# Reading a nanobody interface against a DUF6894 protein

The target, a DUF6894 family protein from Mesorhizobium sp. ES1-1: MARYYFDYFDSEDVPIPDTDGADLPSFHAAKNEAVKALSGLAGDIRLNGRHRVLQFTIRDDGGRELCLVSLQLEVQPL

The starting binder, a 122-residue nanobody: QVQLAESGGGLVQAGGSLRLSCAASGRTLKPINMGWFRQAPGKERDFVAGILWVLSTKYYADSVKGRFTITRDNYKNTLYLQMDSLKPEDTAVYYCKGKFTDEELDREVYVWGQGTLVTVSS

The two are predicted to dock like this:
């Protein structure tokens, strides 16, 4: 168990820093939680233009940024 | 339409506790995030606490961290704010705000509640 913090970024809104964090079995589990959350958000958000980026930055207890999990949505006319 | 209704405000002595509730009503809603803001007389509306629905990511203003706890009830789409160790400077009107997916209009909407007054006496 370690504590991970999931700072949220949305290209069309203000960032949401994670104050509390969550206890998870491993960094691998933390990455999977971020992927699952972004997949769910993709179904909930609505594009206002042609482009949207949703991201979590995963931090550890020491404040170190470990990775960035990103989902990018684009609608391109053909 | 989505409507937010706050409850639980009142008069309390310093050091006391209150629990605010924010109930969402209207058609079926998919919350993206919800939170609490407060406005003291003559001041700007300030952020207090919020929650990102998908991970229950909780975030707090520095002035309330450790004293206030935000929680949610998934069944009722209800947001709560437990306020402990209240201080006179916590006196304000507390507002619930939510960002929702409006599936009928196919867009995201922001909704504010009407507010509930919290008065903390010394």
């Amino acid at each position: 168990m370690a504590r991970y913090y999931f700072d949220y970024f949305d290209s069309e809104d203000v960032p949401i820093p994670d104050t509390d964090g969550a206890d998870l079995p491993s960094f691998h589990a933390a990455k999977n939680e971020a992927v699952k959350a972004l997949s769910g958000l993709a179904g909930d958000i609505r594009l206002n233009g042609r482009h949207r980026v949703l991201q979590f930055t995963i931090r550890d207890d020491g404040g170190r940024e470990l990775c960035l999990v990103s989902l990018q949505l684009e609608v391109q006319p053909l | 339409q989505v409507q937010l209704a706050e409850s639980g405000g009142g008069l309390v002595q310093a050091g006391g506790s209150l629990r605010l509730s924010c109930a969402a009503s209207g058609r079926t809603l998919k919350p993206i995030n919800m939170g609490w803001f407060r406005q003291a007389p003559g001041k700007e509306r300030d952020f207090v606490a919020g929650i990102l629905w998908v991970l229950s990511t909780k975030y707090y203003a520095d002035s309330v961290k450790g004293r206030f706890t935000i929680t949610r009830d998934n069944y009722k789409n209800t947001l709560y704010l437990q306020m402990d160790s209240l201080k006179p400077e916590d006196t304000a009107v507390y507002y619930c705000k939510g960002k929702f997916t409006d599936e009928e209009l196919d867009r995201e909407v922001y909704v504010w509640g009407q507010g509930t007054l919290v008065t903390v006496s010394s």

The site spans the target's strands (Phe6, Tyr8, Asp10, Arg52, Phe56), helical residues (Ala37, Leu41, Asp44) and loops (Asp13 to Asp20, Ile45, Arg46). The binder's CDR2 covers the hydrophobic part, while CDR3 meets mostly charged residues. Numbering is sequential along each chain, not an antibody scheme.

All structures and binding effects here are computed, with none measured in a lab. Each round is compared with the reference, the best design so far.

## Round 1: N33A/T57I/Y59H/R107E

What do changes across all three CDRs do?

Result: Predicted binding is stronger, and this becomes the reference. Ile57 keeps threonine's contact with the target's Asp18 and adds Phe6, a natural partner for a hydrocarbon side chain. Ala33 and His59 give up packing on the target's Ile16, and position 107 still only grazes its Arg46. No single change can claim the gain.

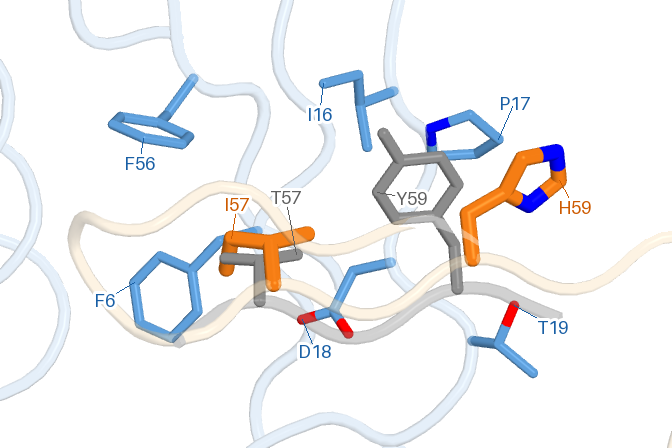
T57I and Y59H near the target's Phe6, Pro17 and Asp18, with old side chains gray, new ones orange and target residues blue. The close-ups each come from a single predicted structure, whose polar contacts are dashed; only those that persist from model to model count as bonds in the text.

## Round 2: I32V/I57L/T101P/Y110F

How do three similar side chains and a proline fare?

Result: Predicted binding is much weaker, with no reliable pose. In the reference, Thr101 hydrogen-bonds to the backbone of the target's Asp44, and Tyr110 to its Asp13. Both replacements lack a hydroxyl, which may matter.

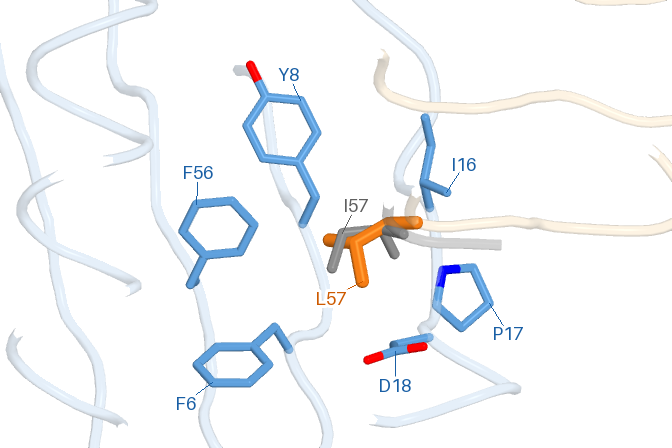
I57L near the target's Phe6, Asp18 and Phe56.

## Round 3: T101K/E103D

What happens with a lysine and a shorter acid in CDR3?

Result: The pair is predicted to be very harmful. Lys101 gains a salt bridge to the target's Asp44 and shifts the backbone hydrogen bond to Gly43, but puts positive charge beside Arg46. The binder's Glu108 also loses its bond to that arginine's backbone, while position 103 stays peripheral. Repulsion may outweigh the new bridge.

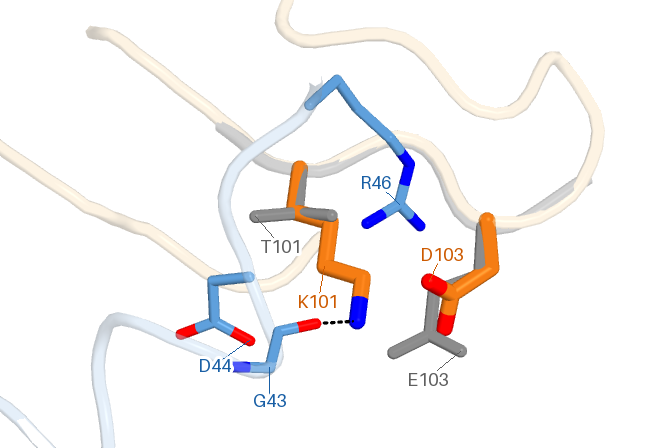
T101K and E103D with the target's Gly43, Asp44 and Arg46.

## Round 4: V54L/L55T/T101L/Y110G

What comes of changing CDR2 and CDR3 together?

Result: Predicted binding falls sharply, and no dependable complex emerges. The reference's Val54 and Leu55 cover the target's Phe6, Ala37, Leu41 and Phe56. Polar threonine plausibly suits that surface poorly, but the hydroxyls at binder positions 101 and 110 vanish too.

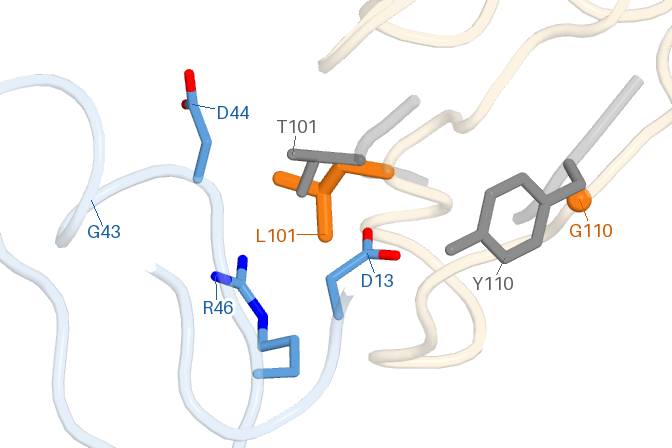
T101L and Y110G near the target's Asp13, Asp44 and Arg46.

## Round 5: W53L/H59Y/E103S/D106N

What if tyrosine returns, Trp53 shrinks and two acids turn neutral?

Result: This set is predicted to bind far more weakly. Ser103 and Asn106 hydrogen-bond to the target's Arg46, but Asp106's salt bridge is gone, a likely cost. Tyr59 packs more widely, on the target's Ile16, Pro17 and Asp18, while the binder's Leu52 and Tyr60 each lose packing. Position 53 has no lasting contact either way.

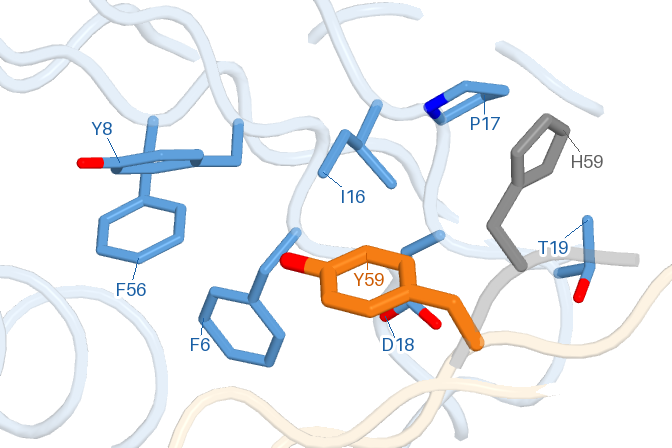
H59Y beside the target's Ile16, Pro17 and Asp18.

## Round 6: V54W/K99H

How do two new rings affect the design?

Result: They are predicted to be very harmful. Val54 packed on the target's Ala37 and Leu41, whereas tryptophan, perhaps too bulky, only brushes Asp44. Shorter, mostly neutral His99 loses lysine's salt bridges to the target's Asp10 and Asp13. Either loss could be responsible.

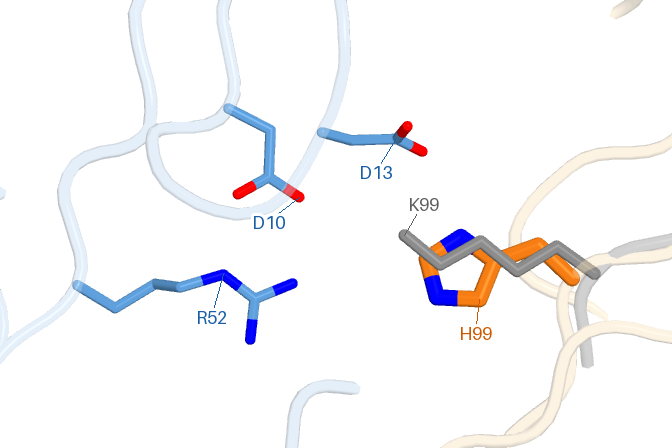
K99H with the target's Asp10, Asp13 and Arg52.

## Round 7: L52I/L55I/I57A/K58R

What follows from four changes within CDR2?

Result: Predicted binding is far weaker, and the binder has no trustworthy placement. Leu52 and Leu55 had packed against the target's aromatic residues, including Phe56. Isoleucine branches closer to the backbone and may fit differently, though Ala57 and Arg58 could also contribute.

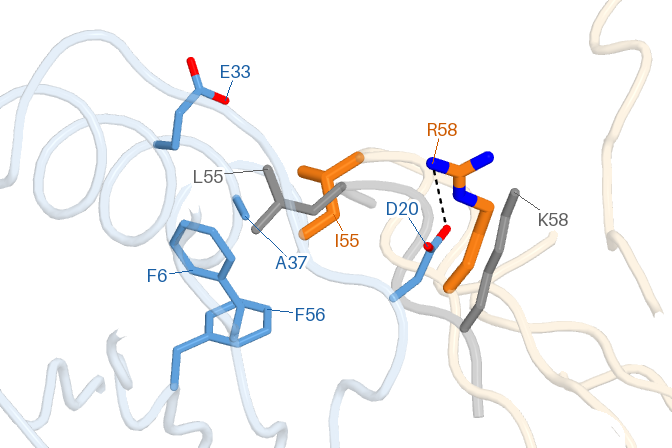
L55I and K58R near the target's Phe6, Asp20, Ala37 and Phe56.

## Round 8: I57V/E107A

What does trimming two side chains do?

Result: The pair is predicted to be helpful and is carried forward. Val57 keeps the target's Asp18 but no longer reaches Phe6, and Ala107, like the glutamate, hardly meets Arg46. The contacts do not explain the gain.

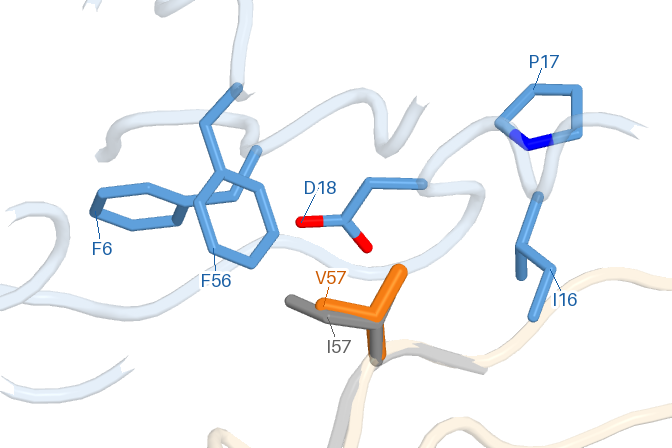
I57V near the target's Phe6 and Asp18.

## Round 9: K30E/A33T/W53L

How does a CDR1 charge reversal fare alongside two other swaps?

Result: Predicted binding is stronger, making this the new reference. Position 30 loses its salt bridge to the target's Asp44, on which the binder's Ile32 now packs. Thr33 only skims the target's Ile16, and Leu53 makes no stable contact. The bridge seems dispensable, but the source of the gain is unclear.

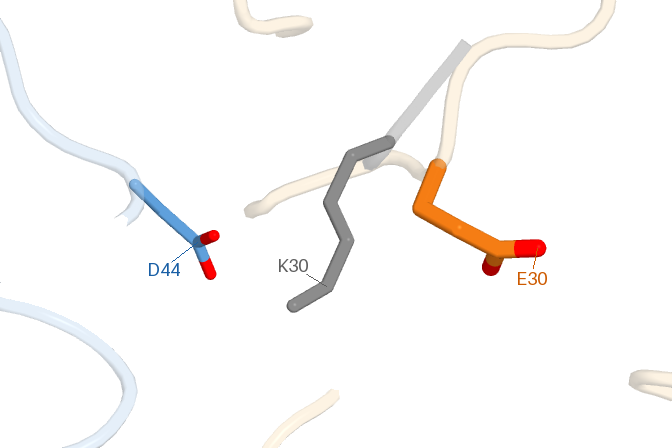
K30E with the target's Asp44.

## Round 10: T101A/D106N/E108D

What about three modest substitutions in CDR3?

Result: Predicted binding drops steeply. Ala101 loses the hydrogen bond to the target's Asp44 backbone, and Asn106 loses the salt bridge to its Arg46. Asp108 still pairs with the target's Arg52 but gives up Ile45 and the Arg46 backbone, suggesting that glutamate's length matters along with its charge.

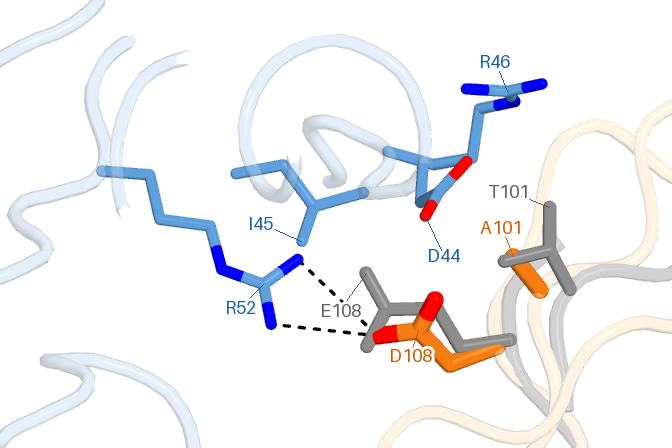
E108D and T101A with the target's Asp44, Ile45, Arg46 and Arg52.

## Round 11: I32W/L52A

What if CDR1 gains bulk while CDR2 sheds some?

Result: Predicted binding is weaker. Trp32 extends beyond the target's Asp44 to its Leu41, Ile45 and Leu54. However, Ala52 keeps only the target's Tyr8, losing Phe56, and the binder's Glu30 now sits near the like-charged Asp44. These costs may exceed the value of the added packing.

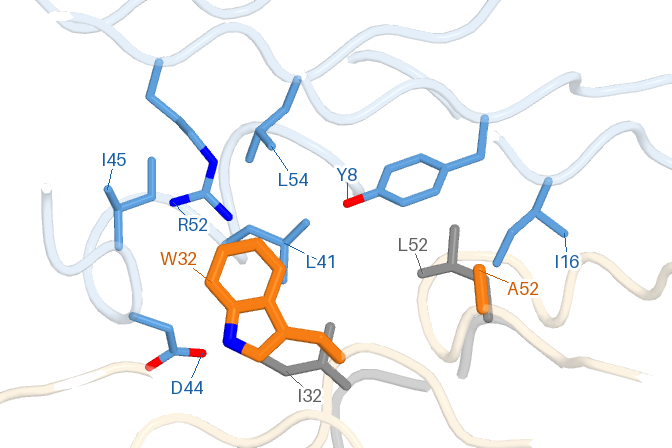
I32W and L52A near the target's Tyr8, Leu41, Asp44 and Ile45.

## Round 12: L55H/H59L/T101Y

How does trading leucine and histidine in CDR2 work with a CDR3 tyrosine?

Result: The combination is predicted to be very harmful and yields no credible pose. In the reference, His59 hydrogen-bonds to the target's Pro17 backbone and Thr19, which a leucine side chain cannot do. Polar His55 would face the target's Phe6 and Phe56, and Tyr101 may crowd threonine's spot.

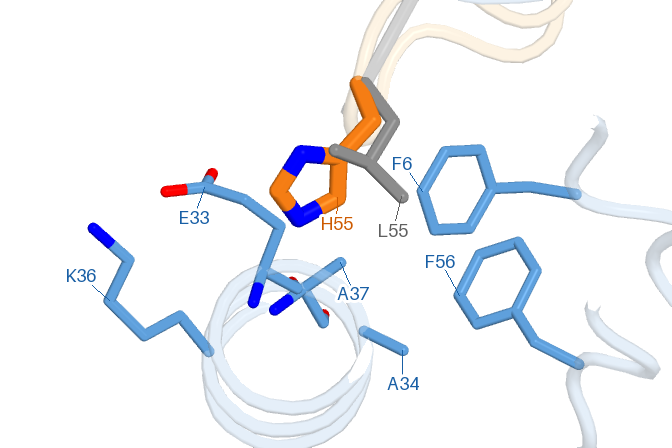
L55H, with the variant laid onto the earlier design's pose, near the target's Phe6, Glu33, Ala37 and Phe56.

## Round 13: L53W/V57I/H59Y/E103D

What happens when three earlier residues return and one acid shortens?

Result: The design is predicted to bind more weakly. Ile57 adds packing on the target's Phe6 and Phe56, and Tyr59 on its Ile16, but histidine's hydrogen bonds disappear, possibly the greater loss. Asp103 preserves the salt bridge that Glu103 now makes with the target's Arg46, and Trp53 stays out of steady contact.

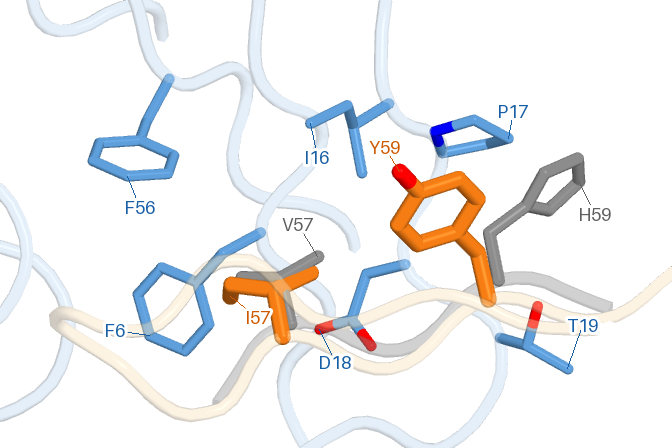
V57I and H59Y near the target's Phe6, Ile16, Pro17, Thr19 and Phe56.

## Round 14: D106S/E108D/Y110G

How do three smaller CDR3 residues compare?

Result: Predicted binding is much weaker. Ser106 forfeits the bridge to the target's Arg46, Asp108 again retains only Arg52, and Gly110 loses Asp13. The binder's Lys99 also lets go of the target's Asp10, so the polar network appears to loosen broadly.

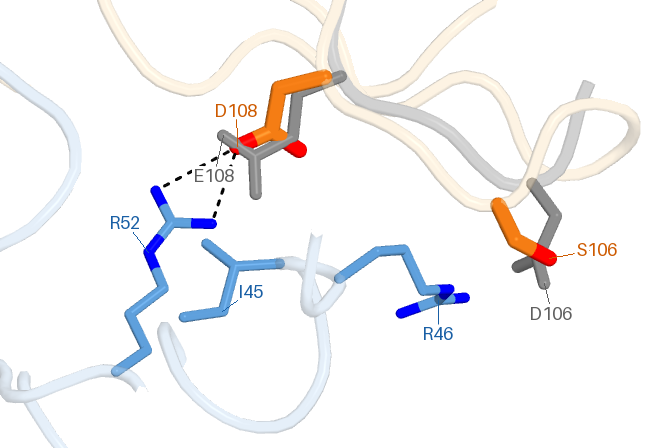
E108D and D106S with the target's Ile45, Arg46 and Arg52.

## Round 15: I32T/L55F

What do a polar residue in CDR1 and an aromatic one in CDR2 bring?

Result: A large loss in predicted binding follows. Thr32 still packs on the target's Asp44, and Phe55 meets the same target residues as leucine: Phe6, Glu33, Ala37 and Phe56. The contacts leave this result unexplained.

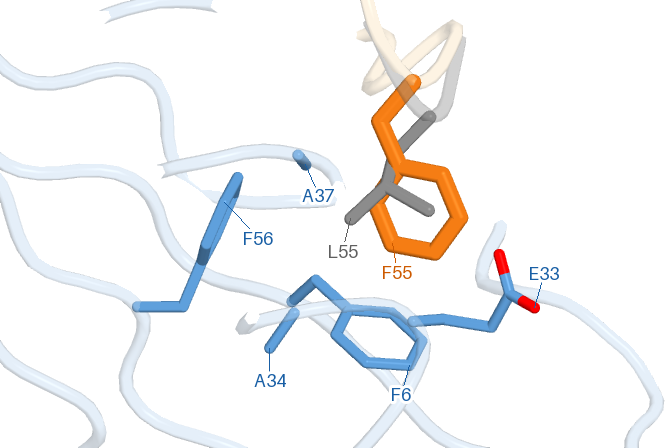
L55F among the target's Phe6, Glu33, Ala37 and Phe56.

## Round 16: E103W/E108Q

What is the effect of replacing two CDR3 glutamates?

Result: The pair is predicted to be strongly harmful. Trp103 abandons the target's Arg46. Gln108 hydrogen-bonds to the target's Arg52 and Asp44 backbone, but loses the salt bridge and its hold on Ile45 and Arg46. The binder's Thr101 also loses its packing. Neutral side chains probably serve these arginines less well than acids.

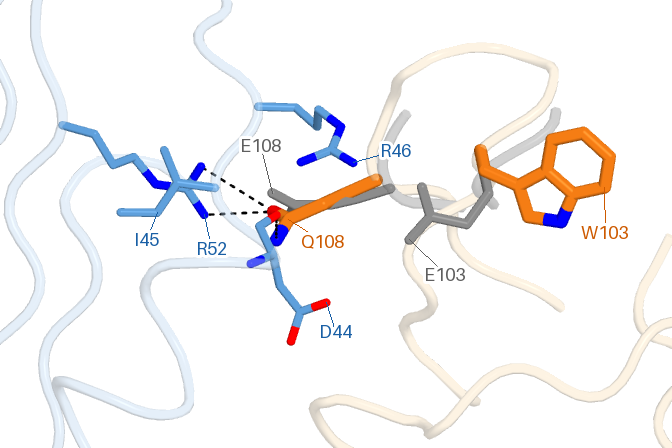
E108Q and E103W near the target's Asp44, Ile45, Arg46 and Arg52.

## Round 17: L52V/H59F/E103Q/Y110I

How do three hydrophobic substitutions and an amide perform?

Result: Predicted binding is far weaker, without a convincing pose. The new side chains cannot reproduce the hydrogen bonds of His59 and Tyr110 or the salt bridge of Glu103, and Val52 has less reach than leucine. Their separate effects are unknown.

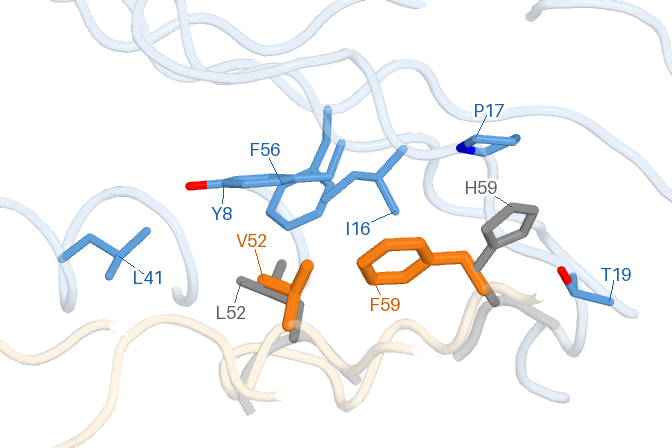
H59F and L52V near the target's Tyr8, Pro17, Thr19 and Phe56.

## The overall best design

The round 9 design, carrying K30E/A33T/W53L on top of rounds 1 and 8, comes out best. Its net changes are K30E/N33T/W53L/T57V/Y59H/R107A, its predicted binding is much stronger than the start's, and its interface is modelled with confidence.

Its sequence: QVQLAESGGGLVQAGGSLRLSCAASGRTLEPITMGWFRQAPGKERDFVAGILLVLSVKHYADSVKGRFTITRDNYKNTLYLQMDSLKPEDTAVYYCKGKFTDEELDAEVYVWGQGTLVTVSS

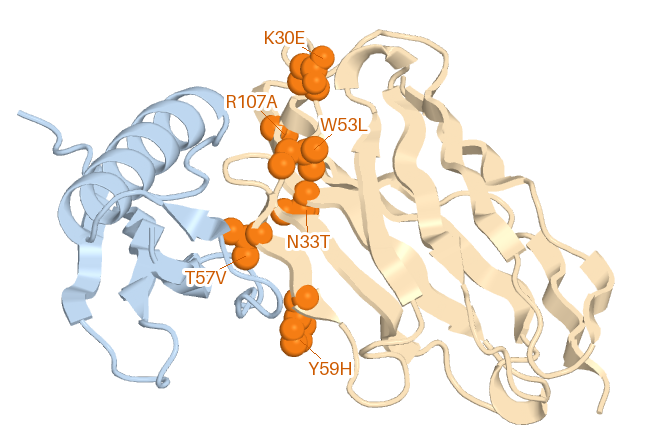
The final complex, with the target pale blue, the binder pale orange and side chains that differ from the start as orange spheres.

## What this target wants from a binder

Every round combined changes, so these preferences are inferences. Over the target's Phe6, Tyr8, Ala37, Leu41 and Phe56, the predictions favor medium aliphatic side chains: the binder's Leu52, Val54 and Leu55. Along the target's Pro17 to Asp20 loop, they favor compact Val57 and hydrogen-bonding His59, with backbone bonds from Lys58 and Tyr60 to the target's Thr19.

In CDR3, the predictions favor complementary charges of the right length. Lys99 pairs with the target's Asp10 and Asp13, Glu103 and Asp106 with its Arg46, and Glu108 with its Arg52. The binder's Thr101 and Tyr110 add hydrogen bonds to the target's Asp44 backbone and Asp13, respectively.

The predictions argue against neutralizing those acids, shortening Glu108, replacing Thr101 or Tyr110, and putting rings at binder positions 54 or 55. Extra packing is an unreliable guide here, since several designs gained some and still lost predicted binding strength.